# Side-chain changes in a minibinder against Lysobacter lysozyme

Target, lysozyme from Lysobacter: MLLLAAGLIRPWEGVRYTPYVDPVGVLTVCYGSTKNVDPNRKYTKAECQARLDADMREADAAVRRCVAREMPDGVRAALISLTFNVGPKPVCVGSPGKFARAGDWPNTCKSLELYKYAGGRVYRGLVLRRADERRVCEQGLR

Starting binder, 78 residues in four helices: DDERELRELREYARKAQYGQASPDENRRAREIVREAKDRLKRDPELVRRFERAYEEGAGAPSRRARSFKRGLKRFLRQ

Backbone model:
Amino acid sequence: MLLLAAGLIRPWEGVRYTPYVDPVGVLTVCYGSTKNVDPNRKYTKAECQARLDADMREADAAVRRCVAREMPDGVRAALISLTFNVGPKPVCVGSPGKFARAGDWPNTCKSLELYKYAGGRVYRGLVLRRADERRVCEQGLR
Amino acid sequence: DDERELRELREYARKAQYGQASPDENRRAREIVREAKDRLKRDPELVRRFERAYEEGAGAPSRRARSFKRGLKRFLRQ
């Protein structure tokens, strides 16, 4: 399940092994990690993977908290990926969470497509990312 | 000008999303935001335009784009 979620996240987030300060002063490394970053060293592939794993577990904790029921691995992986990307609101108060709490997996997976907007605009990258997540979500229903 | 700055920020965000931004490009993006601070404090619409440019460049509200938006809010409070 976390392996499926990592496969969804890595291609869309990219990786930086050398810490950098972003345009607003946020020290960042790996797959967008900002916690406890040491600006004076290069991080290894294993360290970046460990940071991604920790962040996915945090997203999974929110998914489990807001959808307190068993779900197919693909559905859970897709919800983790969505939560990692946009935060816990879709799962906790949005349609994906509503359908998942009802056990309606087909509509859970379909509802991922709702999250293709930023600032009132559709983004092609979000459309494609949600499609990846939906594909994995639906594979979990077989 | 604002349009040039927005264009440069968008291009930076595109490259940064995939680890392709050079140190010079990173430095230039930081300068753009720093030099715009007073304008951004006075103009909420310009803030939304900066946030939009970053999101457009990144192609989505990625983790980096969310971090940029939170960080911009913090930066402007200082």

The target site includes a nonpolar stretch at Val21, Pro23 and Val24, the acids Glu13 and Asp55, and the bases Arg16 and Arg121. Target Trp12, Tyr123 and Leu126 offer further packing surface, and several backbone groups are available for hydrogen bonds.

Nothing here is measured; all structures and outcomes are computed predictions. Each trial changes the binder, starting from the best design so far, and is compared with that design.

## Helix 4 and the target's nonpolar stretch

Trial 1 makes S67R in helix 4, where serine only grazes target Asp22, Val24, Val26 and Thr34. Binding probably improves, and S67R is carried forward. Arg67 hydrogen-bonds to the backbone of target Gly32, suggesting that its length reaches a partner serine cannot. Elsewhere, binder Ala21 gains a backbone hydrogen bond to target Arg16.

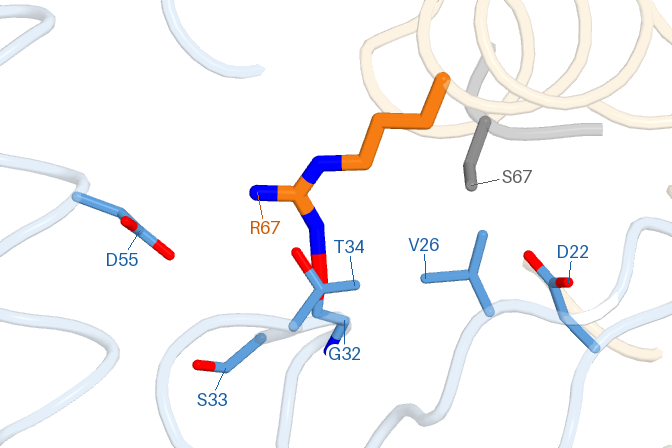
S67R near target Asp22, Gly32 and Thr34, with the old side chain gray, the new one orange and target residues blue. These views use one predicted model apiece and draw its polar contacts as dashes; the text follows the consensus of the predictions, so the two can differ.

Trial 2 combines Y18L, F68K, L72V and R74I. Binder Tyr18 rests on target Trp12, binder Phe68 and Leu72 cover target Val24, and binder Arg74 skims target Val26. The variant likely ranks far below the best design so far. No reliable bound arrangement emerges; placing a charge against nonpolar target Val24 is one possible cause.

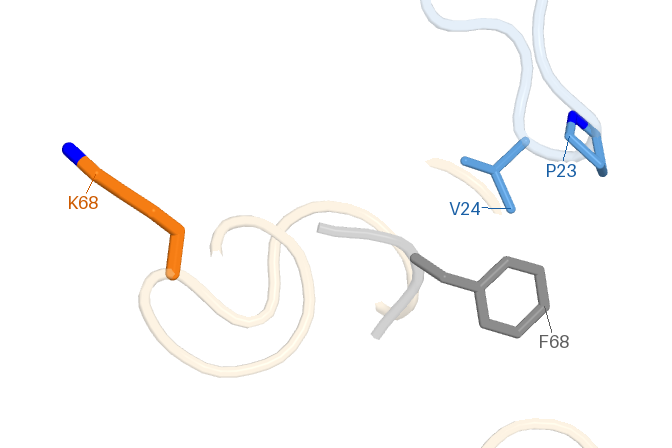
F68K beside target Pro23 and Val24, with the variant overlaid on the earlier pose.

## Helix 2 and the binder's loops

Trial 3 makes N26E in helix 2, replacing an asparagine that hydrogen-bonds to the backbone of target Val21. The predicted verdict is a large loss. Glu26 forms a salt bridge with target Arg16 and lies against target Tyr20, but binder Ala21 releases that arginine, and binder Gln17 and Arg64 lose polar contacts with target Glu13. In this background, those losses may outweigh the new charge pair.

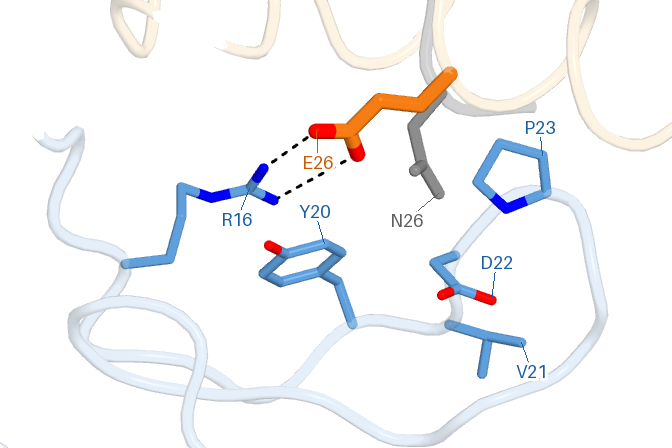
N26E with target Arg16, Tyr20 and Val21.

Trial 4 makes Q17P in the loop after helix 1, where glutamine hydrogen-bonds to target Glu13 and the backbone of target Trp12. The variant is expected to fall far short in binding. Its placement is uncertain. Proline cannot donate hydrogen bonds, and here it may remove an anchor without compensation.

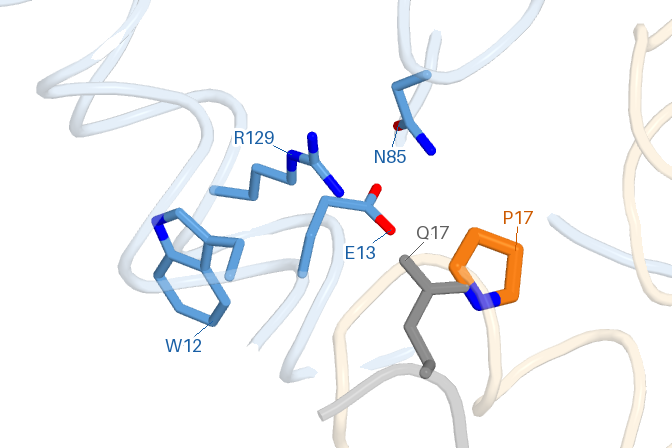
Q17P with target Trp12, Glu13, Asn85 and Arg129.

Trial 5 pairs Q17P, removing the same glutamine, with A60H in the loop before helix 4, where alanine lightly touches target Tyr117, Ala118 and Leu126. The pair is likely a major setback. Pro17 only brushes target Trp12 and Glu13, and His60 scarcely reaches target Tyr117, so neither appears to replace the glutamine's bonds.

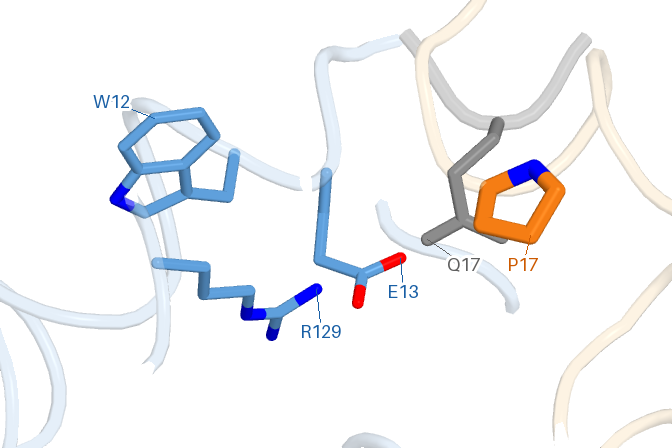
Q17P with target Trp12, Glu13 and Arg129.

Trial 6 combines Q17P with P61N, S62P and F75I. Alongside the glutamine's hydrogen bonds, binder Pro61 sits against target Val86, while binder Ser62 and Phe75 graze target Asn85 and Val24, respectively. The variant is predicted to bind better, and all four changes are kept.

Pro17 now makes a backbone-to-backbone hydrogen bond with target Val15. Pro62 fits against target Asn85 and Leu126, Ile75 meets target Val24, and Asn61 makes only glancing contacts. Proline often suits the start of a helix, and moving it there may reseat the binder in a way that accommodates Pro17, although no single change can be credited.

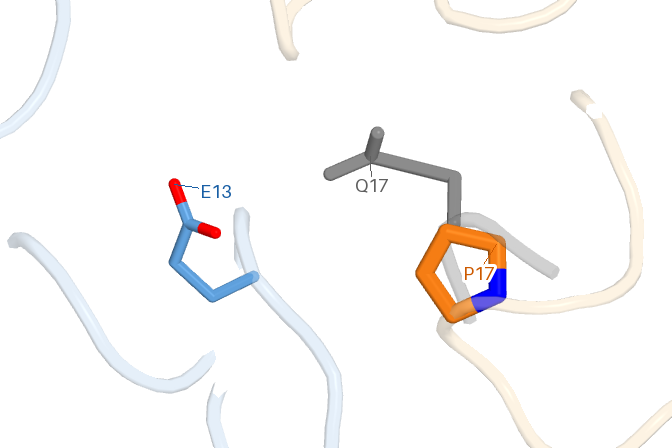
Q17P near target Glu13, with the old binder overlaid on the new pose.

## Helices 3 and 4 and their connecting loop

Trial 7 makes R52K, E56R, R66Q and R67S. Binder Arg52 lies near target Arg121, with which binder Glu56 forms a salt bridge; binder Arg66 and Arg67 bond to the backbones of target Asn85 and Gly32. Binding probably deteriorates. Gln66 finds the backbone of target Val86 and Lys52 makes little contact, while Arg56 faces a like charge and Ser67 loses the backbone bond. These last two effects plausibly contribute.

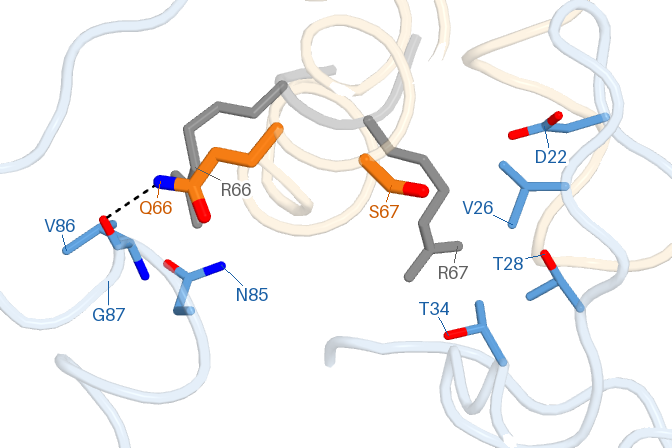
R67S and R66Q with target Asp22, Thr34, Asn85 and Val86.

Trial 8 makes F68L, replacing the helix 4 ring that covers target Val24. The binder likely ranks far below the best design so far. It cannot be placed with confidence. Since leucine is also nonpolar, the ring's size or flat shape seems to matter.

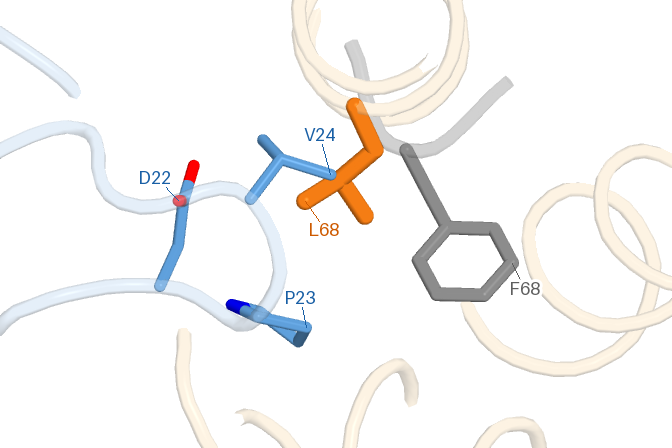
F68L with target Asp22, Pro23 and Val24.

Trial 9 combines E35R and A60F. Binder Glu35 has no consistent target contact; binder Ala60 now nestles against target Trp12 and Gly125, its backbone bonding to target Asn85 and Arg129. The computed verdict is a loss. Arg35 remains unengaged, and Phe60 lies against target Ala118 and Tyr123 instead, suggesting that this ring draws the loop away from its backbone bonds.

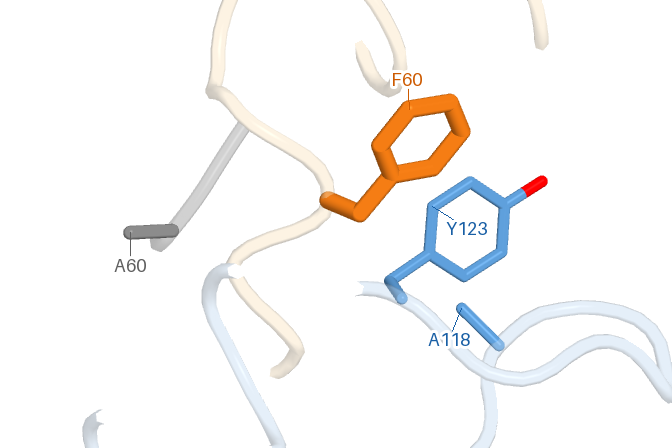
A60F with target Ala118 and Tyr123, the old binder overlaid on the new pose.

Trial 10 makes Y12I, R52W, R63I and R67L. Binder Tyr12 rests on target Pro23, and the three arginines respectively neighbor target Arg121, pair with target Asp55 and bond to the backbone of target Gly32. Binding is expected to fall far short of the best design so far. No dependable pose results. Nonpolar replacements cannot supply the polar bonds of binder Arg63 and Arg67, which may be part of the reason.

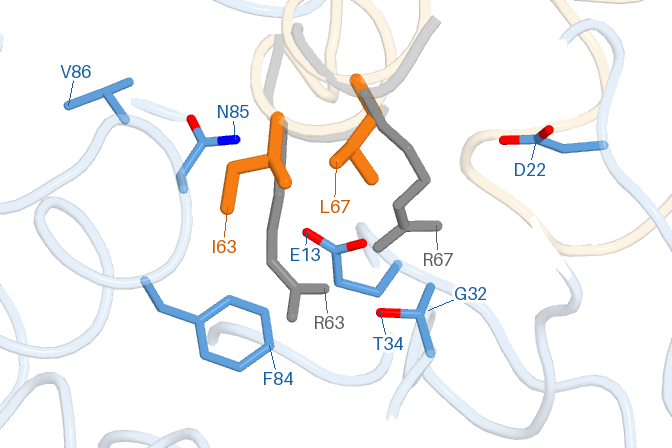
R63I and R67L with target Glu13, Gly32, Thr34 and Phe84.

Trial 11 makes E55A in helix 3, where glutamate lies against target Ala118 and hydrogen-bonds to target Tyr123 and the backbone of target Gly119. This is likely a setback. Ala55 only skims target Tyr123, presumably lacking both the reach and the acceptor atoms this patch favors.

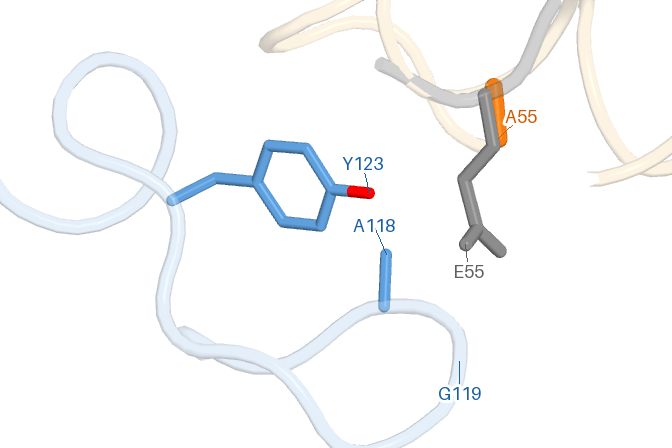
E55A with target Ala118, Gly119 and Tyr123.

Trial 12 combines A29K, E55Q, E56D and A60H. Binder Ala29 touches target Pro23, the two glutamates engage target Tyr123 and Arg121, and binder Ala60 lies against target Trp12 and Gly125. The variant is predicted to bind much worse. Asp56 keeps the salt bridge and His60 adds a bond to the backbone of target Trp12, but Lys29 makes no lasting contact and Gln55 loses the glutamate's hydrogen bonds. The cost may therefore lie at positions 29 and 55.

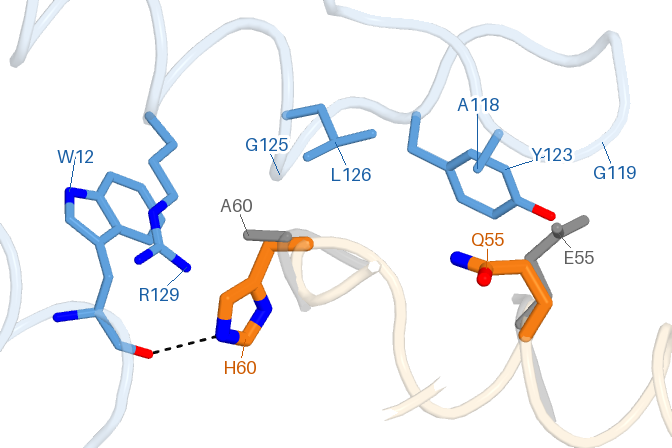
A60H and E55Q with target Trp12, Ala118, Tyr123 and Gly125.

## Helices 1 and 2 around target Pro23

Trial 13 makes N26Q, A29D, R30E and A60E. Binder Asn26 and Arg30 contact target Val21, binder Ala29 meets target Pro23, and binder Ala60 adjoins target Trp12 and Gly125. Binding probably deteriorates sharply. The bound geometry is unresolved, but burying acidic groups at three packing positions could be costly.

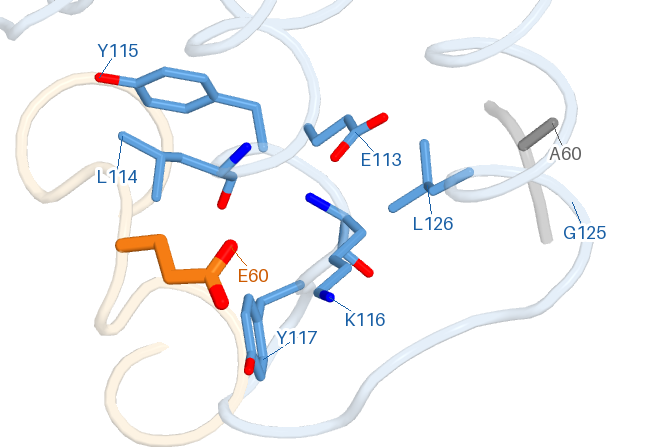
A60E near target Tyr117, Gly125 and Leu126, with the variant overlaid on the earlier pose.

Trial 14 pairs Y12L with N61Y. Binder Tyr12 covers target Pro23, while binder Asn61 brushes target Trp12, Glu13, Asn85 and Arg129. The variant likely ranks far below the best design so far. Leu12 holds no stable contact, Tyr61 only grazes target Trp12, and binder Val33 also leaves target Pro23. Poorer enclosure of that proline is a plausible cause.

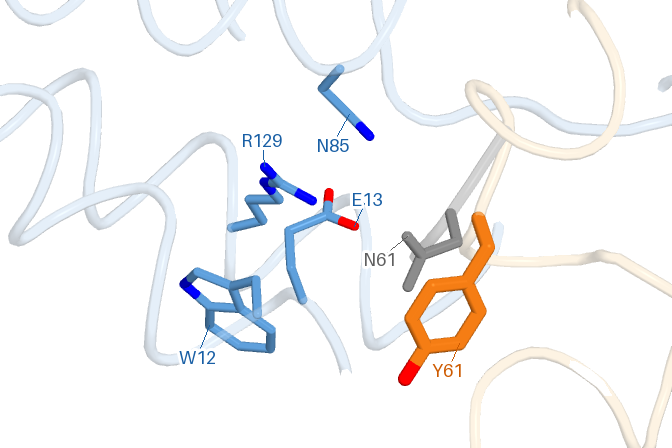
N61Y with target Trp12, Glu13, Asn85 and Arg129.

Trial 15 makes Y12E alone, replacing the same helix 1 ring on target Pro23. The predicted verdict is a large loss. No trustworthy pose emerges. Aromatic rings stack well on proline, and losing that pairing would fit the results with isoleucine, leucine and glutamate here.

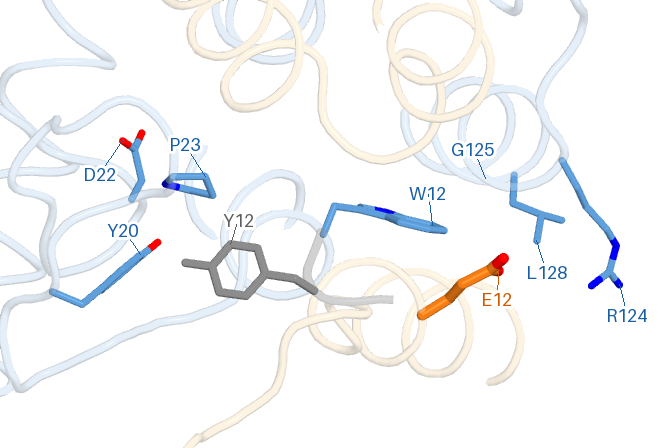
Y12E near target Trp12, Tyr20 and Pro23, with the variant overlaid on the earlier pose.

Trial 16 combines R30M, V33A, R52K and R66M. Binder Arg30 and Val33 lean on target Val21 and Pro23, binder Arg52 neighbors target Arg121, and binder Arg66 bonds to the backbone of target Asn85. The variant is expected to fall far short in binding. Its contacts cannot be assigned reliably; reduced packing and a missing hydrogen-bond donor may both contribute.

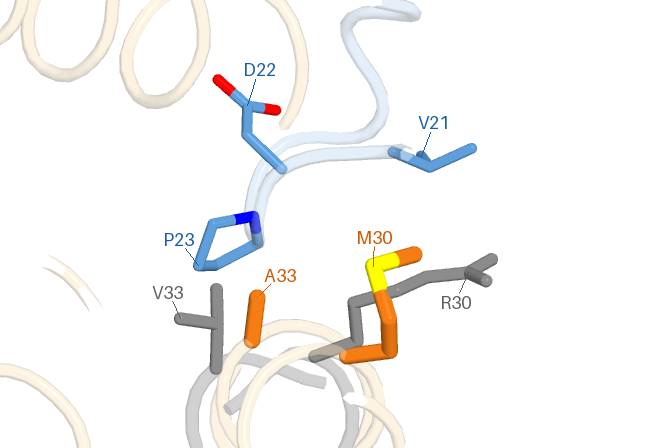
R30M and V33A with target Val21, Asp22 and Pro23.

## Contacts with the target backbone

Trial 17 makes R74L in helix 4, where arginine hydrogen-bonds to the backbone of target Val24. The change is likely a wash and is not kept. Leu74 has no persistent target contact, and binder Asn26 loses its bond to target Val21, suggesting that neither bond contributes much here.

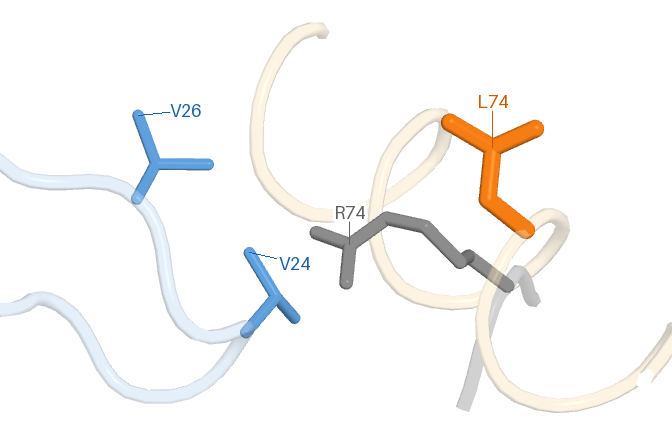
R74L with target Val24 and Val26.

Trial 18 pairs N26E with A60H. Binder Asn26 bonds to the backbone of target Val21; binder Ala60 rests on target Trp12 and Gly125 and makes backbone bonds to target Asn85 and Arg129. The variant is predicted to bind better, and both changes are kept.

Glu26 forms a salt bridge with target Arg16, while binder Arg30 takes over the bond to target Val21. His60 preserves the alanine's contacts and adds a hydrogen bond to the backbone of target Trp12. Both changes also occur in variants predicted to bind much worse, so their value seems to depend on the surrounding sequence, and their separate shares are unknown.

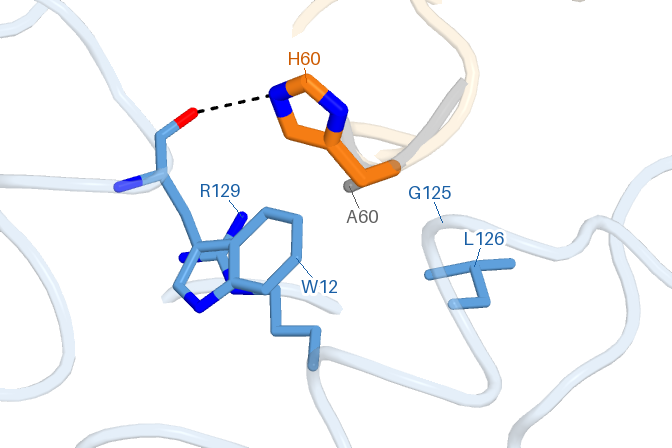
A60H with target Trp12, Gly125, Leu126 and Arg129.

## The whole interface

The best design overall comes from trial 18: DDERELRELREYARKAPYGQASPDEERRAREIVREAKDRLKRDPELVRRFERAYEEGAGHNPRRARRFKRGLKRILRQ

It carries Q17P, N26E, A60H, P61N, S62P, S67R and F75I. Its interface is modelled with confidence, and it is predicted to bind far better than the starting design.

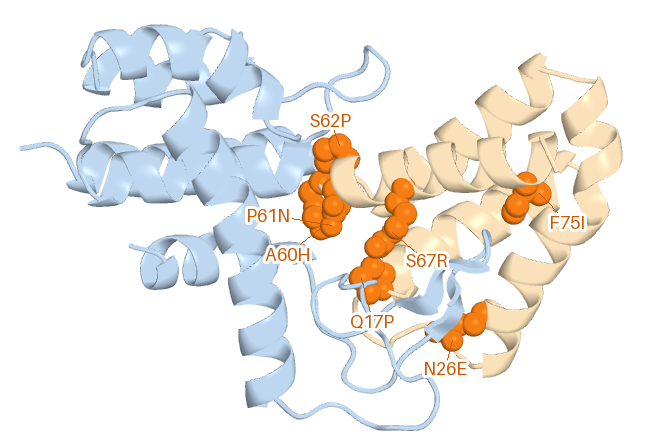
The whole final complex, with the target pale blue, the binder pale orange and side chains that differ from the start as orange spheres.

The predictions favor a binder that encloses target Pro23 and Val24, using aromatic rings at binder positions 12 and 68, supported by the nonpolar Ala29, Val33 and Ile75. They favor long, positive hydrogen-bond donors on helix 4, with Arg63 at target Asp55, Arg64 at target Glu13 and Arg67 at the backbone of target Gly32. On helix 3 they favor acids, with Glu55 at target Tyr123 and Glu56 at target Arg121. Single changes support the choices at 12, 55, 67 and 68; the others rest on combined changes or modelled contacts.

Binder Pro17, Glu26 and His60 are favored only in combination, in designs that also carry Asn61, Pro62 and Ile75, while position 74 tolerates leucine. The predictions argue against removing the rings at 12 and 68, trimming Glu55 to alanine, crowding the nonpolar stretch with new charges, placing another positive charge opposite target Arg121, and giving up the backbone bonds at binder position 60.